The target is a DUF952-domain-containing protein from Dacrymycetaceae.

Target sequence: MSEPTPAPSYIYKILPTAPPTPLPDVFPLSELDRNDGFIHLSVHSQLLRTLSRFFADSEEVSLLKVDYPTVKPQIKWETIKSGEVFPHLYRDLTASDVASWKTLTRRTPGSSGSSNSGWEGALEQSVTEGWLE

Starting binder sequence: GLSAEEVRARVRRYGIRRNREIIDRELARARISPEAAREVAADFTYSFPVTVWEELEDTPPGELLAIVEPILRRHRRAIRRSIARVQEARRAQ

In silico complex, binder last:
């Protein structure tokens, strides 16, 4: 039940499809978010496991890079059944909360001796590009 | 036999396949735009694995199929409600 130390500058929303351009003033709730009563977000360190578990068969997702200080007053850090602590947003997500977004394309694992999982490689590339913090 | 994790993996794959079949059937019957159908399909494709993972983590292996079938029924009802919401929004125009 606690915020990480140090607190993140950004947290991320995974979307199964690309958002509209321009971004909507208020993002529609996914079925999962609607049922649970809060918006599911992830810190950077949680993205690989989440993508690998729940998006393993997807070729791409979109990530919204959410400004943490802006959303922090409505974030609760809650422990899920696995024991992991996730940030849950108890209000609508708006375009003004989003610093940027991109499509993340799952990479085909390498066919030679040095390989990353499809999501691991995509995430590493986003770190190298300076986007994923 | 199979370890608990292997049984969970098999039940998860079964549930994911069944969920896709349900999504496809409900959307084939629906009178909604192709764009709305794609959004509903994407939403329920991703929400189902999260639900299954959480339910299966605490369930003994011998009970796993008994858990997945009610989840599938709940998801079918939720898909139908989502389609109805799309249909109602269109009529309100």
């Amino acid at each position: 039940m606690s915020e990480p130390t140090p607190a993140p500058s950004y947290i991320y929303k995974i979307l199964p499809t690309a958002p509209p351009t321009p971004l909507p003033d208020v993002f529609p709730l996914s079925e999962l978010d609607r049922n649970d009563g809060f918006i599911h977000l992830s810190v950077h360190s949680q993205l690989l496991r989440t993508l690998s578990r729940f998006f393993a068969d997807s070729e791409e997702v979109s990530l919204l890079k959410v400004d943490y200080p802006t959303v922090k007053p409505q974030i609760k850090w809650e422990t899920i059944k696995s024991g992991e602590v996730f940030p849950h947003l108890y209000r609508d997500l708006t375009a003004s909360d989003v610093a940027s977004w991109k499509t993340l394309t799952r990479r085909t694992p390498g066919s030679s001796g040095s390989s990353n999982s499809g999501w691991e490689g995509a995430l590493e590339q986003s770190v190298t590009e300076g986007w994923l913090e | 036999g199979l370890s608990a994790e292997e049984v969970r993996a098999r039940v998860r794959r079964y549930g994911i396949r069944r969920n896709r079949e349900i999504i496809d059937r409900e959307l084939a019957r629906a009178r909604i735009s192709p764009e709305a159908a794609r959004e509903v399909a994407a939403d329920f494709t991703y929400s189902f694995p999260v639900t299954v993972w959480e339910e299966l983590e605490d369930t003994p292996p011998g009970e796993l199929l008994a858990i997945v079938e009610p989840i599938l029924r709940r998801h079918r009802r939720a898909i139908r409600r989502s389609i109805a919401r799309v249909q109602e929004a269109r009529r309100a125009q």

All structures and outcomes here are computed predictions rather than measurements, and real binding may differ.

## Trial 1: E57D

The binder's E57, in helix 2, has no consistent contact with the target. Does it matter if E57D shortens this acidic side chain?

The mutation ranks worse, so the starting design remains the parent sequence. The variant cannot be placed on the target with confidence. The contacts offer no explanation, though aspartate's poorer fit to helices may contribute.

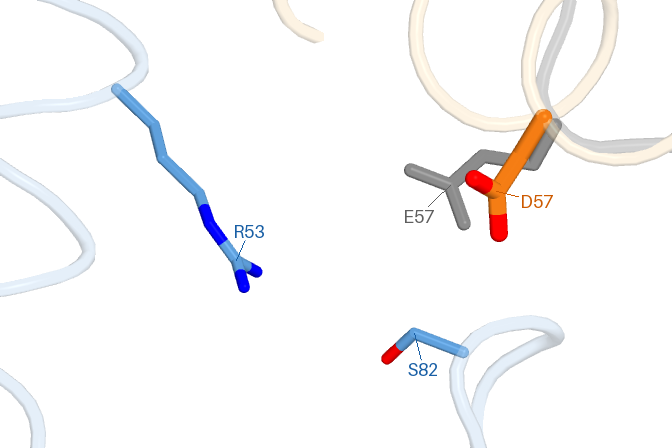
E57D near the target's R53 and S82, with the old side chain in gray, the new one in orange and target residues in blue. Dashes in these pictures mark polar contacts in a single prediction; the description keeps to bonds found in a majority of the models.

## Trial 2: P49I

P49, in binder helix 2, only grazes the target's F54. What happens when P49I replaces it with isoleucine?

The calculation favors the mutation, and the variant becomes the parent sequence. I49 rests against the target's F54, while binder Y46 gains contact with F54 and binder S47 with target E31. Binder D58 loses its salt bridge to target K81, and binder R85 its packing against target R34. Isoleucine probably helps by covering more of the aromatic ring and restoring the backbone NH that proline denies a helix.

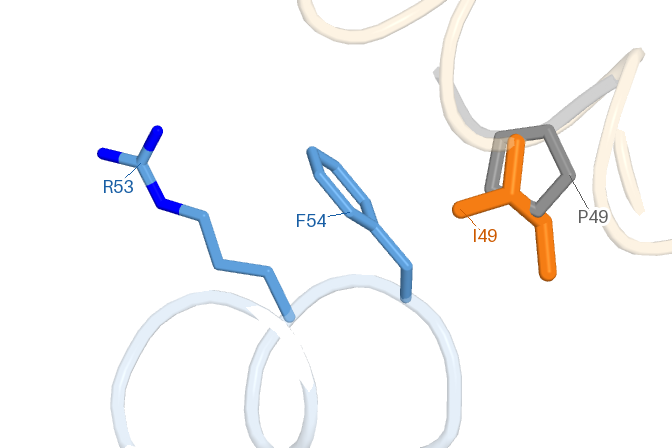
P49I beside the target's R53 and F54.

## Trial 3: A66G

A66, in binder helix 3, makes no lasting contact with the target. Is anything lost when A66G removes its methyl group?

The ranking is about the same, and the parent sequence is kept. G66 is also out of contact, and any cost of a more flexible helix seems too small to register.

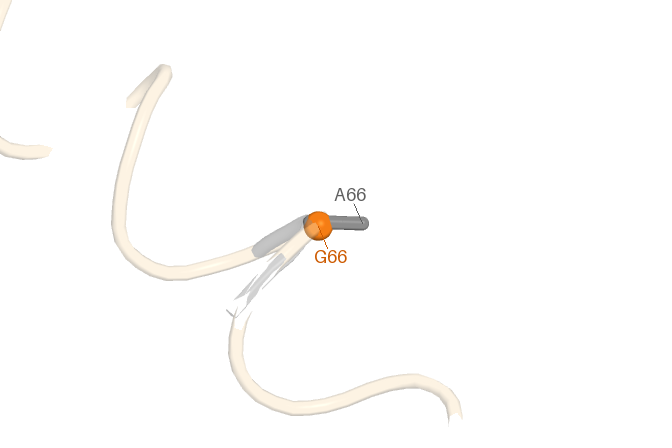
A66G, with no target residue close enough to draw.

## Trial 4: S47I

The binder's S47, in helix 2, lies against the target's E31 and L32. How does the larger, nonpolar side chain of S47I fare?

It is disfavored by the calculation and is dropped. I47 touches the same residues, so its bulk brings no new partner. A branched hydrocarbon may crowd this spot or suit the neighboring glutamate less well than a small hydroxyl does.

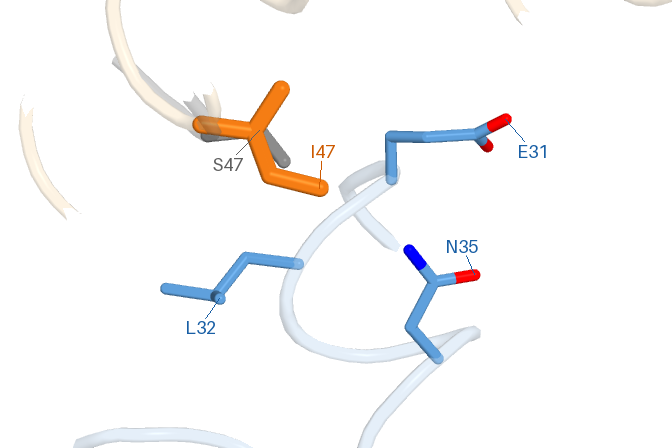
S47I with the target's E31, L32 and N35.

## Trial 5: Y46F

Y46, in binder helix 2, meets the target's L32, F54 and F55. What follows when Y46F removes its hydroxyl?

The variant ranks worse, and the parent sequence keeps its tyrosine. F46 touches the same hydrophobic residues, and no hydrogen bond to the target was seen for the hydroxyl, so the contacts leave this result unexplained.

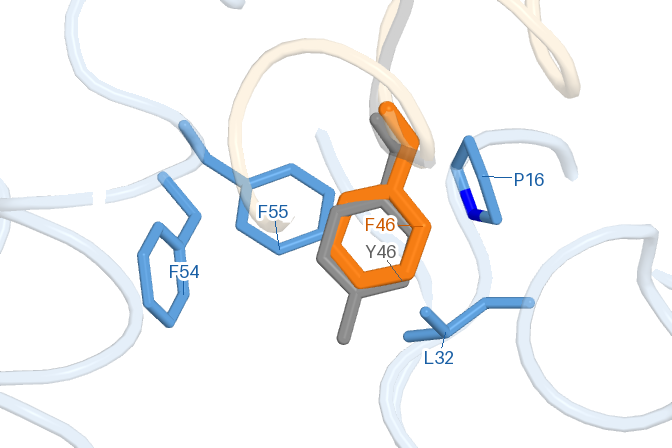
Y46F among the target's P16, L32, F54 and F55.

## Trial 6: E39V/W53H

In binder helix 2, E39 brushes the target's T17, and W53 leans on the target's R53 and F54. What is the joint effect of E39V/W53H?

Together they rank better, and both enter the parent sequence. V39 still only brushes T17. Binder H53 keeps contact with F54 but leaves the target's R53, and binder E54 gains a backbone hydrogen bond to target K81. A smaller ring may let the helix settle differently, or losing a negative charge may help, but neither mutation can be credited alone.

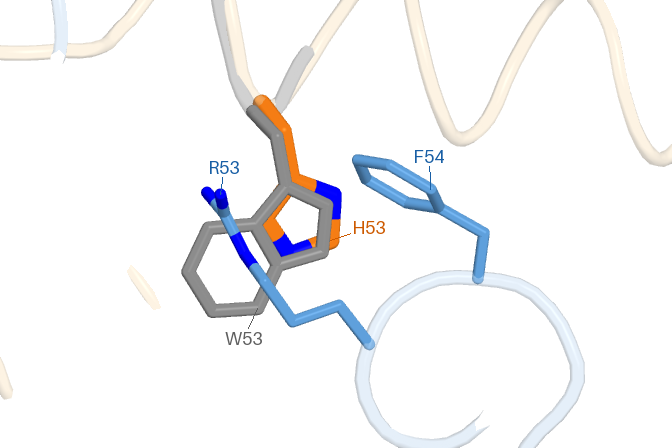
W53H next to the target's R53 and F54.

## Trial 7: D43N

The binder's D43, in helix 2, sits against the target's S30 and E31 and hydrogen-bonds to the backbone of E31. Can the similarly sized amide of D43N take its place?

The calculation strongly disfavors it, and D43 stays. No reliable binding arrangement emerges for the variant. A charged carboxylate is generally a stronger hydrogen-bond acceptor than an amide, which may be what holds this part of the helix to the target's backbone.

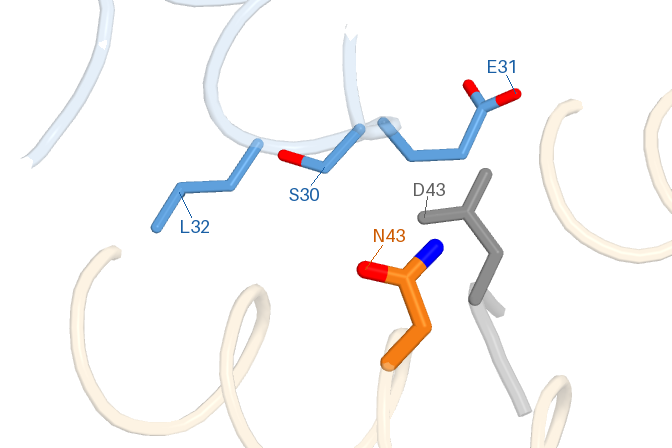
D43N with the target's S30, E31 and L32.

## Trial 8: Y46L

Binder Y46 lies on the hydrophobic patch formed by the target's L32, F54 and F55. What does Y46L do by exchanging its ring for an aliphatic side chain?

The ranking hardly moves, and the parent sequence is unchanged. L46 settles against the target's P16 and F55, giving up L32 and F54. Neither the ring nor the hydroxyl appears essential, then. Leucine may compensate by packing differently, though why it fares better than phenylalanine is unclear.

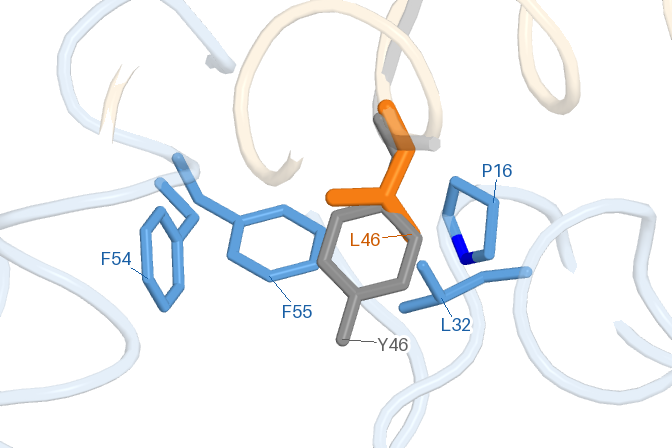
Y46L among the target's P16, L32, F54 and F55.

## Trial 9: H53Y/A78V

H53, in binder helix 2, touches the target's F54, while A78, in binder helix 3, just reaches the target's E31. How does H53Y/A78V, which enlarges both, compare with the parent sequence?

The pair ranks worse and is not carried forward. Y53 contacts the target's R53 as well as F54, V78 presses against E31, and binder R74 gains a hydrogen bond to target N35. More contact evidently need not mean a better fit. Either larger side chain could be crowding the interface, but their effects cannot be separated.

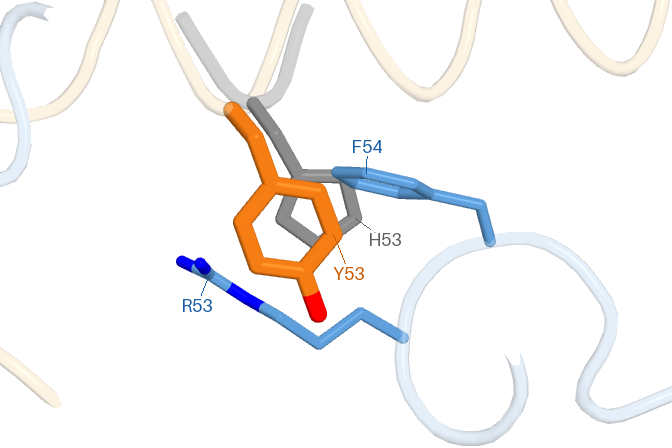
H53Y next to the target's R53 and F54.

## Trial 10: E54D

The binder's E54, in helix 2, has a backbone hydrogen bond with the target's K81. Does the shorter side chain of E54D change anything?

The calculation has no clear preference, so E54 is retained. D54 keeps the hydrogen bond, plausibly because a backbone interaction depends little on side-chain length.

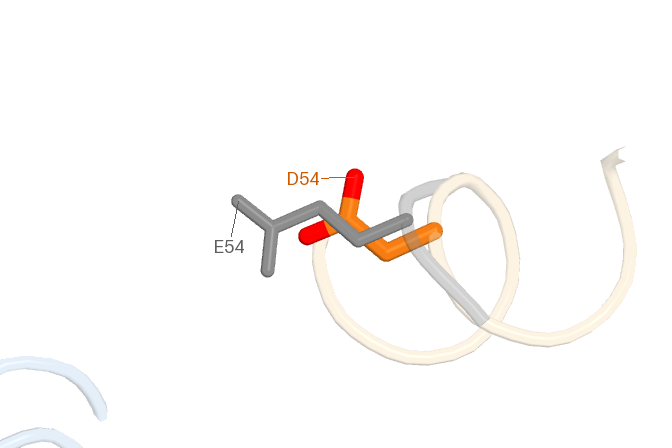
E54D, with no target residue near enough to be shown.

## Trial 11: D43T

Binder D43 touches the target's S30 and E31 and hydrogen-bonds to the E31 backbone. Can the hydroxyl introduced by D43T do that job?

This variant ranks far worse and is set aside. As with asparagine, its position on the target becomes uncertain. Both replacements are polar but neutral, which suggests that the site depends on aspartate's charge and geometry, even with the acidic E31 alongside.

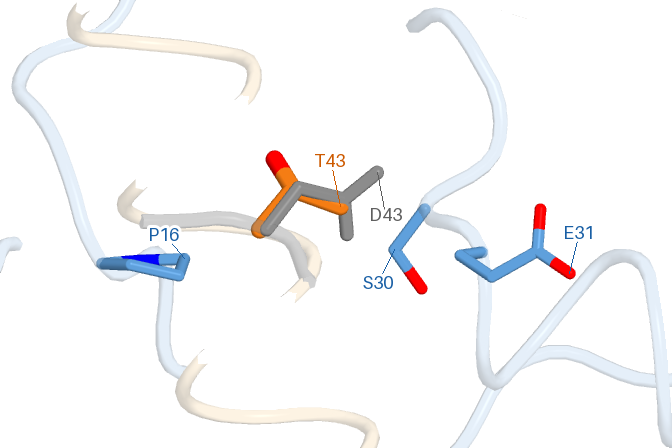
D43T, laid onto the earlier design's pose, with the target's P16, S30 and E31.

## Trial 12: Y46E

Binder Y46 covers the target's L32, F54 and F55. What happens when Y46E puts a carboxylate there?

The mutation is heavily disfavored by the calculation, and tyrosine remains. E46 holds on to F55 alone. Unlike leucine, glutamate brings a charge that is costly to shield from water, and this nonpolar patch probably offers nothing in return.

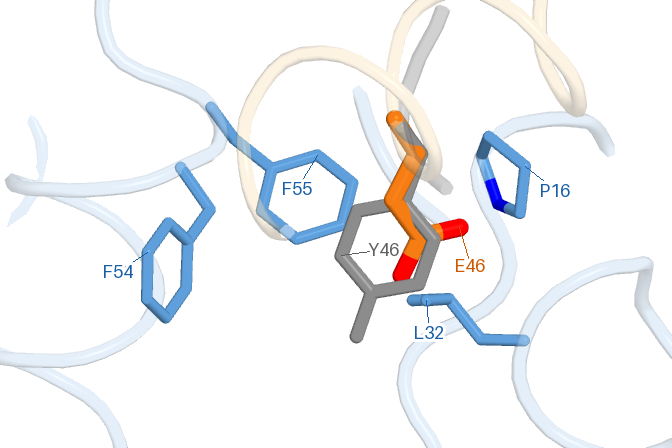
Y46E among the target's P16, L32, F54 and F55.

## Trial 13: F44I

F44, in binder helix 2, rests on the target's E31. How does the design respond when F44I trades the ring for a compact, branched side chain?

It ranks better, making this variant the new parent sequence. I44 still touches E31, binder A78 now lies against E31 too, and binder E57 forms a salt bridge with the target's R53. Removing the ring may let helices 2 and 3 sit closer to the target.

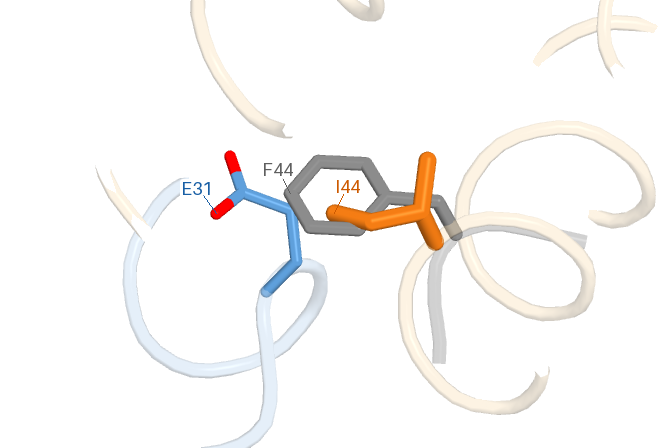
F44I beside the target's E31.

## Trial 14: V86A

The binder's V86, in helix 3, has no persistent target contact. Does trimming it with V86A matter?

The two sequences rank about equally, and V86 stays. A86 does not engage the target either, and the binder's fold apparently tolerates the smaller side chain.

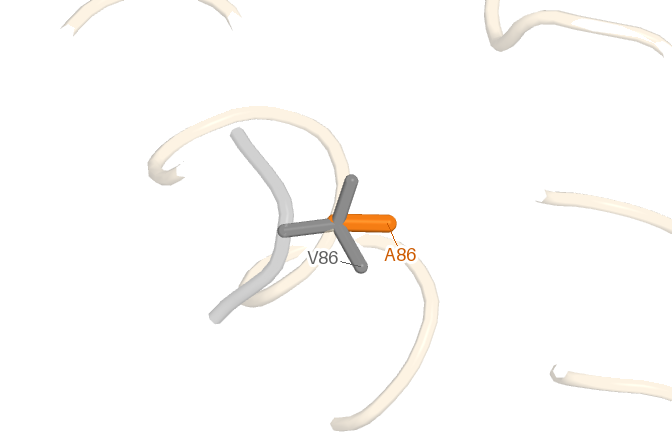
V86A, with no target residue within drawing range.

## Trial 15: I32L

I32 lies in a binder loop, without regular contact with the target. What comes of swapping it for its isomer through I32L?

The calculation is essentially indifferent, so the parent sequence stands. Binder L32 also stays off the target. The salt bridge between binder E57 and target R53 disappears, which suggests that it contributes little to the ranking.

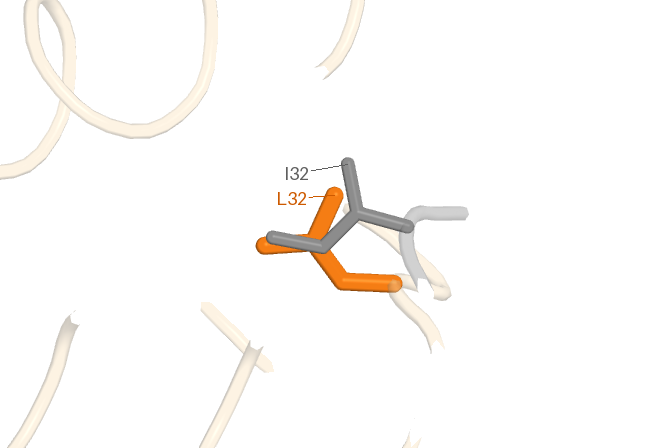
I32L, with no target residue nearby to draw.

## Trial 16: R13A

R13, in binder helix 1, does not consistently reach the target. What is the effect of removing its positive charge with R13A?

There is little difference in rank, and the mutation is not adopted. A13 makes no contact, although binder H53 now touches the target's R53. The charge probably lies too far from the interface to matter.

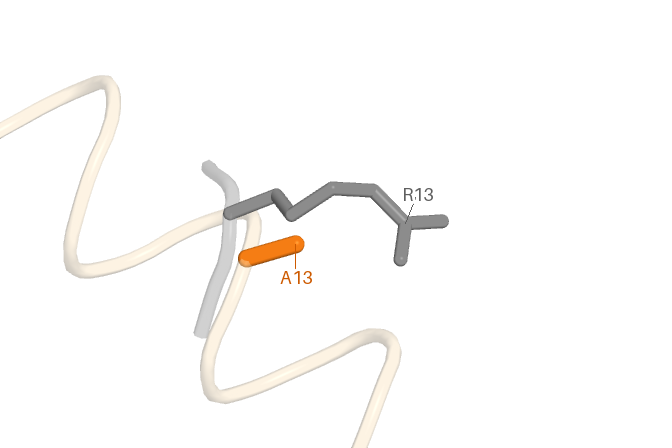
R13A, with no target residue close enough to appear.

## Trial 17: P70R

The binder's P70, in helix 3, has no stable partner on the target. How does P70R, another replacement of a helical proline, turn out?

It ranks roughly level with the parent sequence, which is kept. R70 finds no partner either, while binder E54 comes near the like-charged target D36. The contrast with P49I suggests that replacing a proline helps mainly where the helix meets the target.

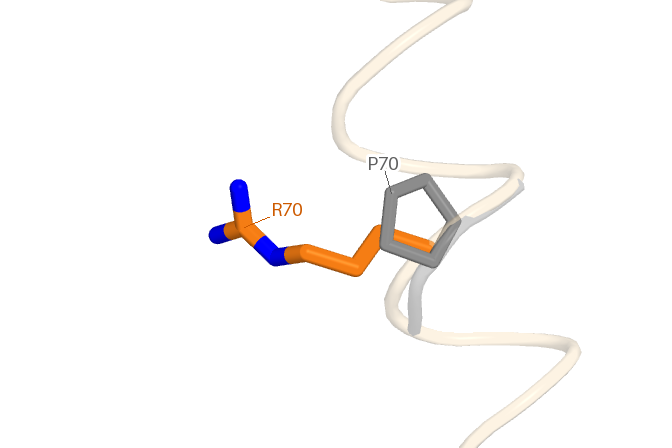
P70R, with no target residue in range to be shown.

## Trial 18: V50E

V50, in binder helix 2, nestles against the target's L32 and F54. What does the longer, acidic side chain of V50E do here?

The variant ranks far worse, so valine is kept. E50 touches the same residues, while binder H53 gains contact with target R53 and binder E54 with target K81. These additions probably cannot repay the cost of burying a charge against leucine and phenylalanine.

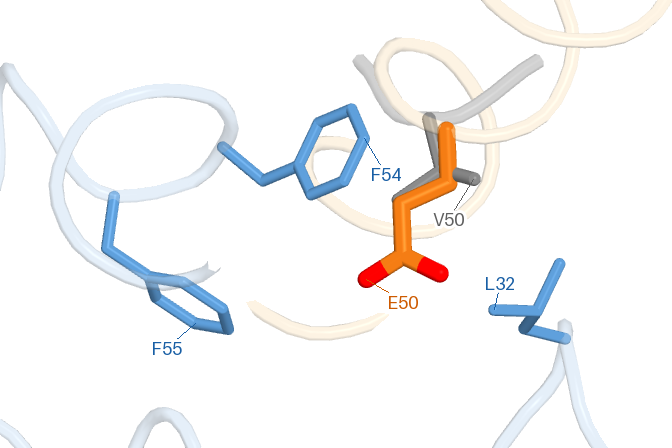
E50, introduced by V50E, with the target's L32, F54 and F55.

## The resulting design

The best design overall comes from trial 13 and carries E39V/F44I/P49I/W53H. It ranks far better than the starting design, and its interface is predicted with confidence.

Final binder sequence: GLSAEEVRARVRRYGIRRNREIIDRELARARISPEAARVVAADITYSFIVTVHEELEDTPPGELLAIVEPILRRHRRAIRRSIARVQEARRAQ

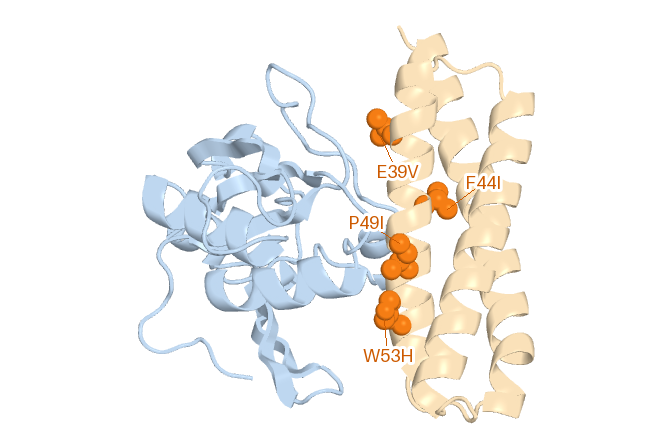
The whole final complex, with the target in pale blue, the binder in pale orange and side chains that differ from the start as orange spheres.

The predictions favor a binder whose helix 2 lays uncharged, largely hydrophobic side chains over the target's P16, L32, F54 and F55. That means tyrosine at binder position 46 (leucine does about as well, phenylalanine worse), isoleucine rather than proline at 49, and valine at 50. Binder H53 also meets F54, but its support comes only from paired mutations.

Around the target's S30 and E31, the predictions favor aspartate at binder position 43 for the backbone hydrogen bond, isoleucine over phenylalanine at 44, and the small serine at 47. From binder helix 3, A78 touches E31 and R85 forms a salt bridge with it, though neither was varied alone. Glutamate is preferred to aspartate at binder position 57, even though its salt bridge to the target's R53 appears dispensable.

The changes tried at binder positions 13, 32, 54, 66, 70 and 86 make little predicted difference. What the calculations most strongly advise against is replacing binder D43 with a neutral polar residue, or placing a negative charge on the hydrophobic patch from binder position 46 or 50.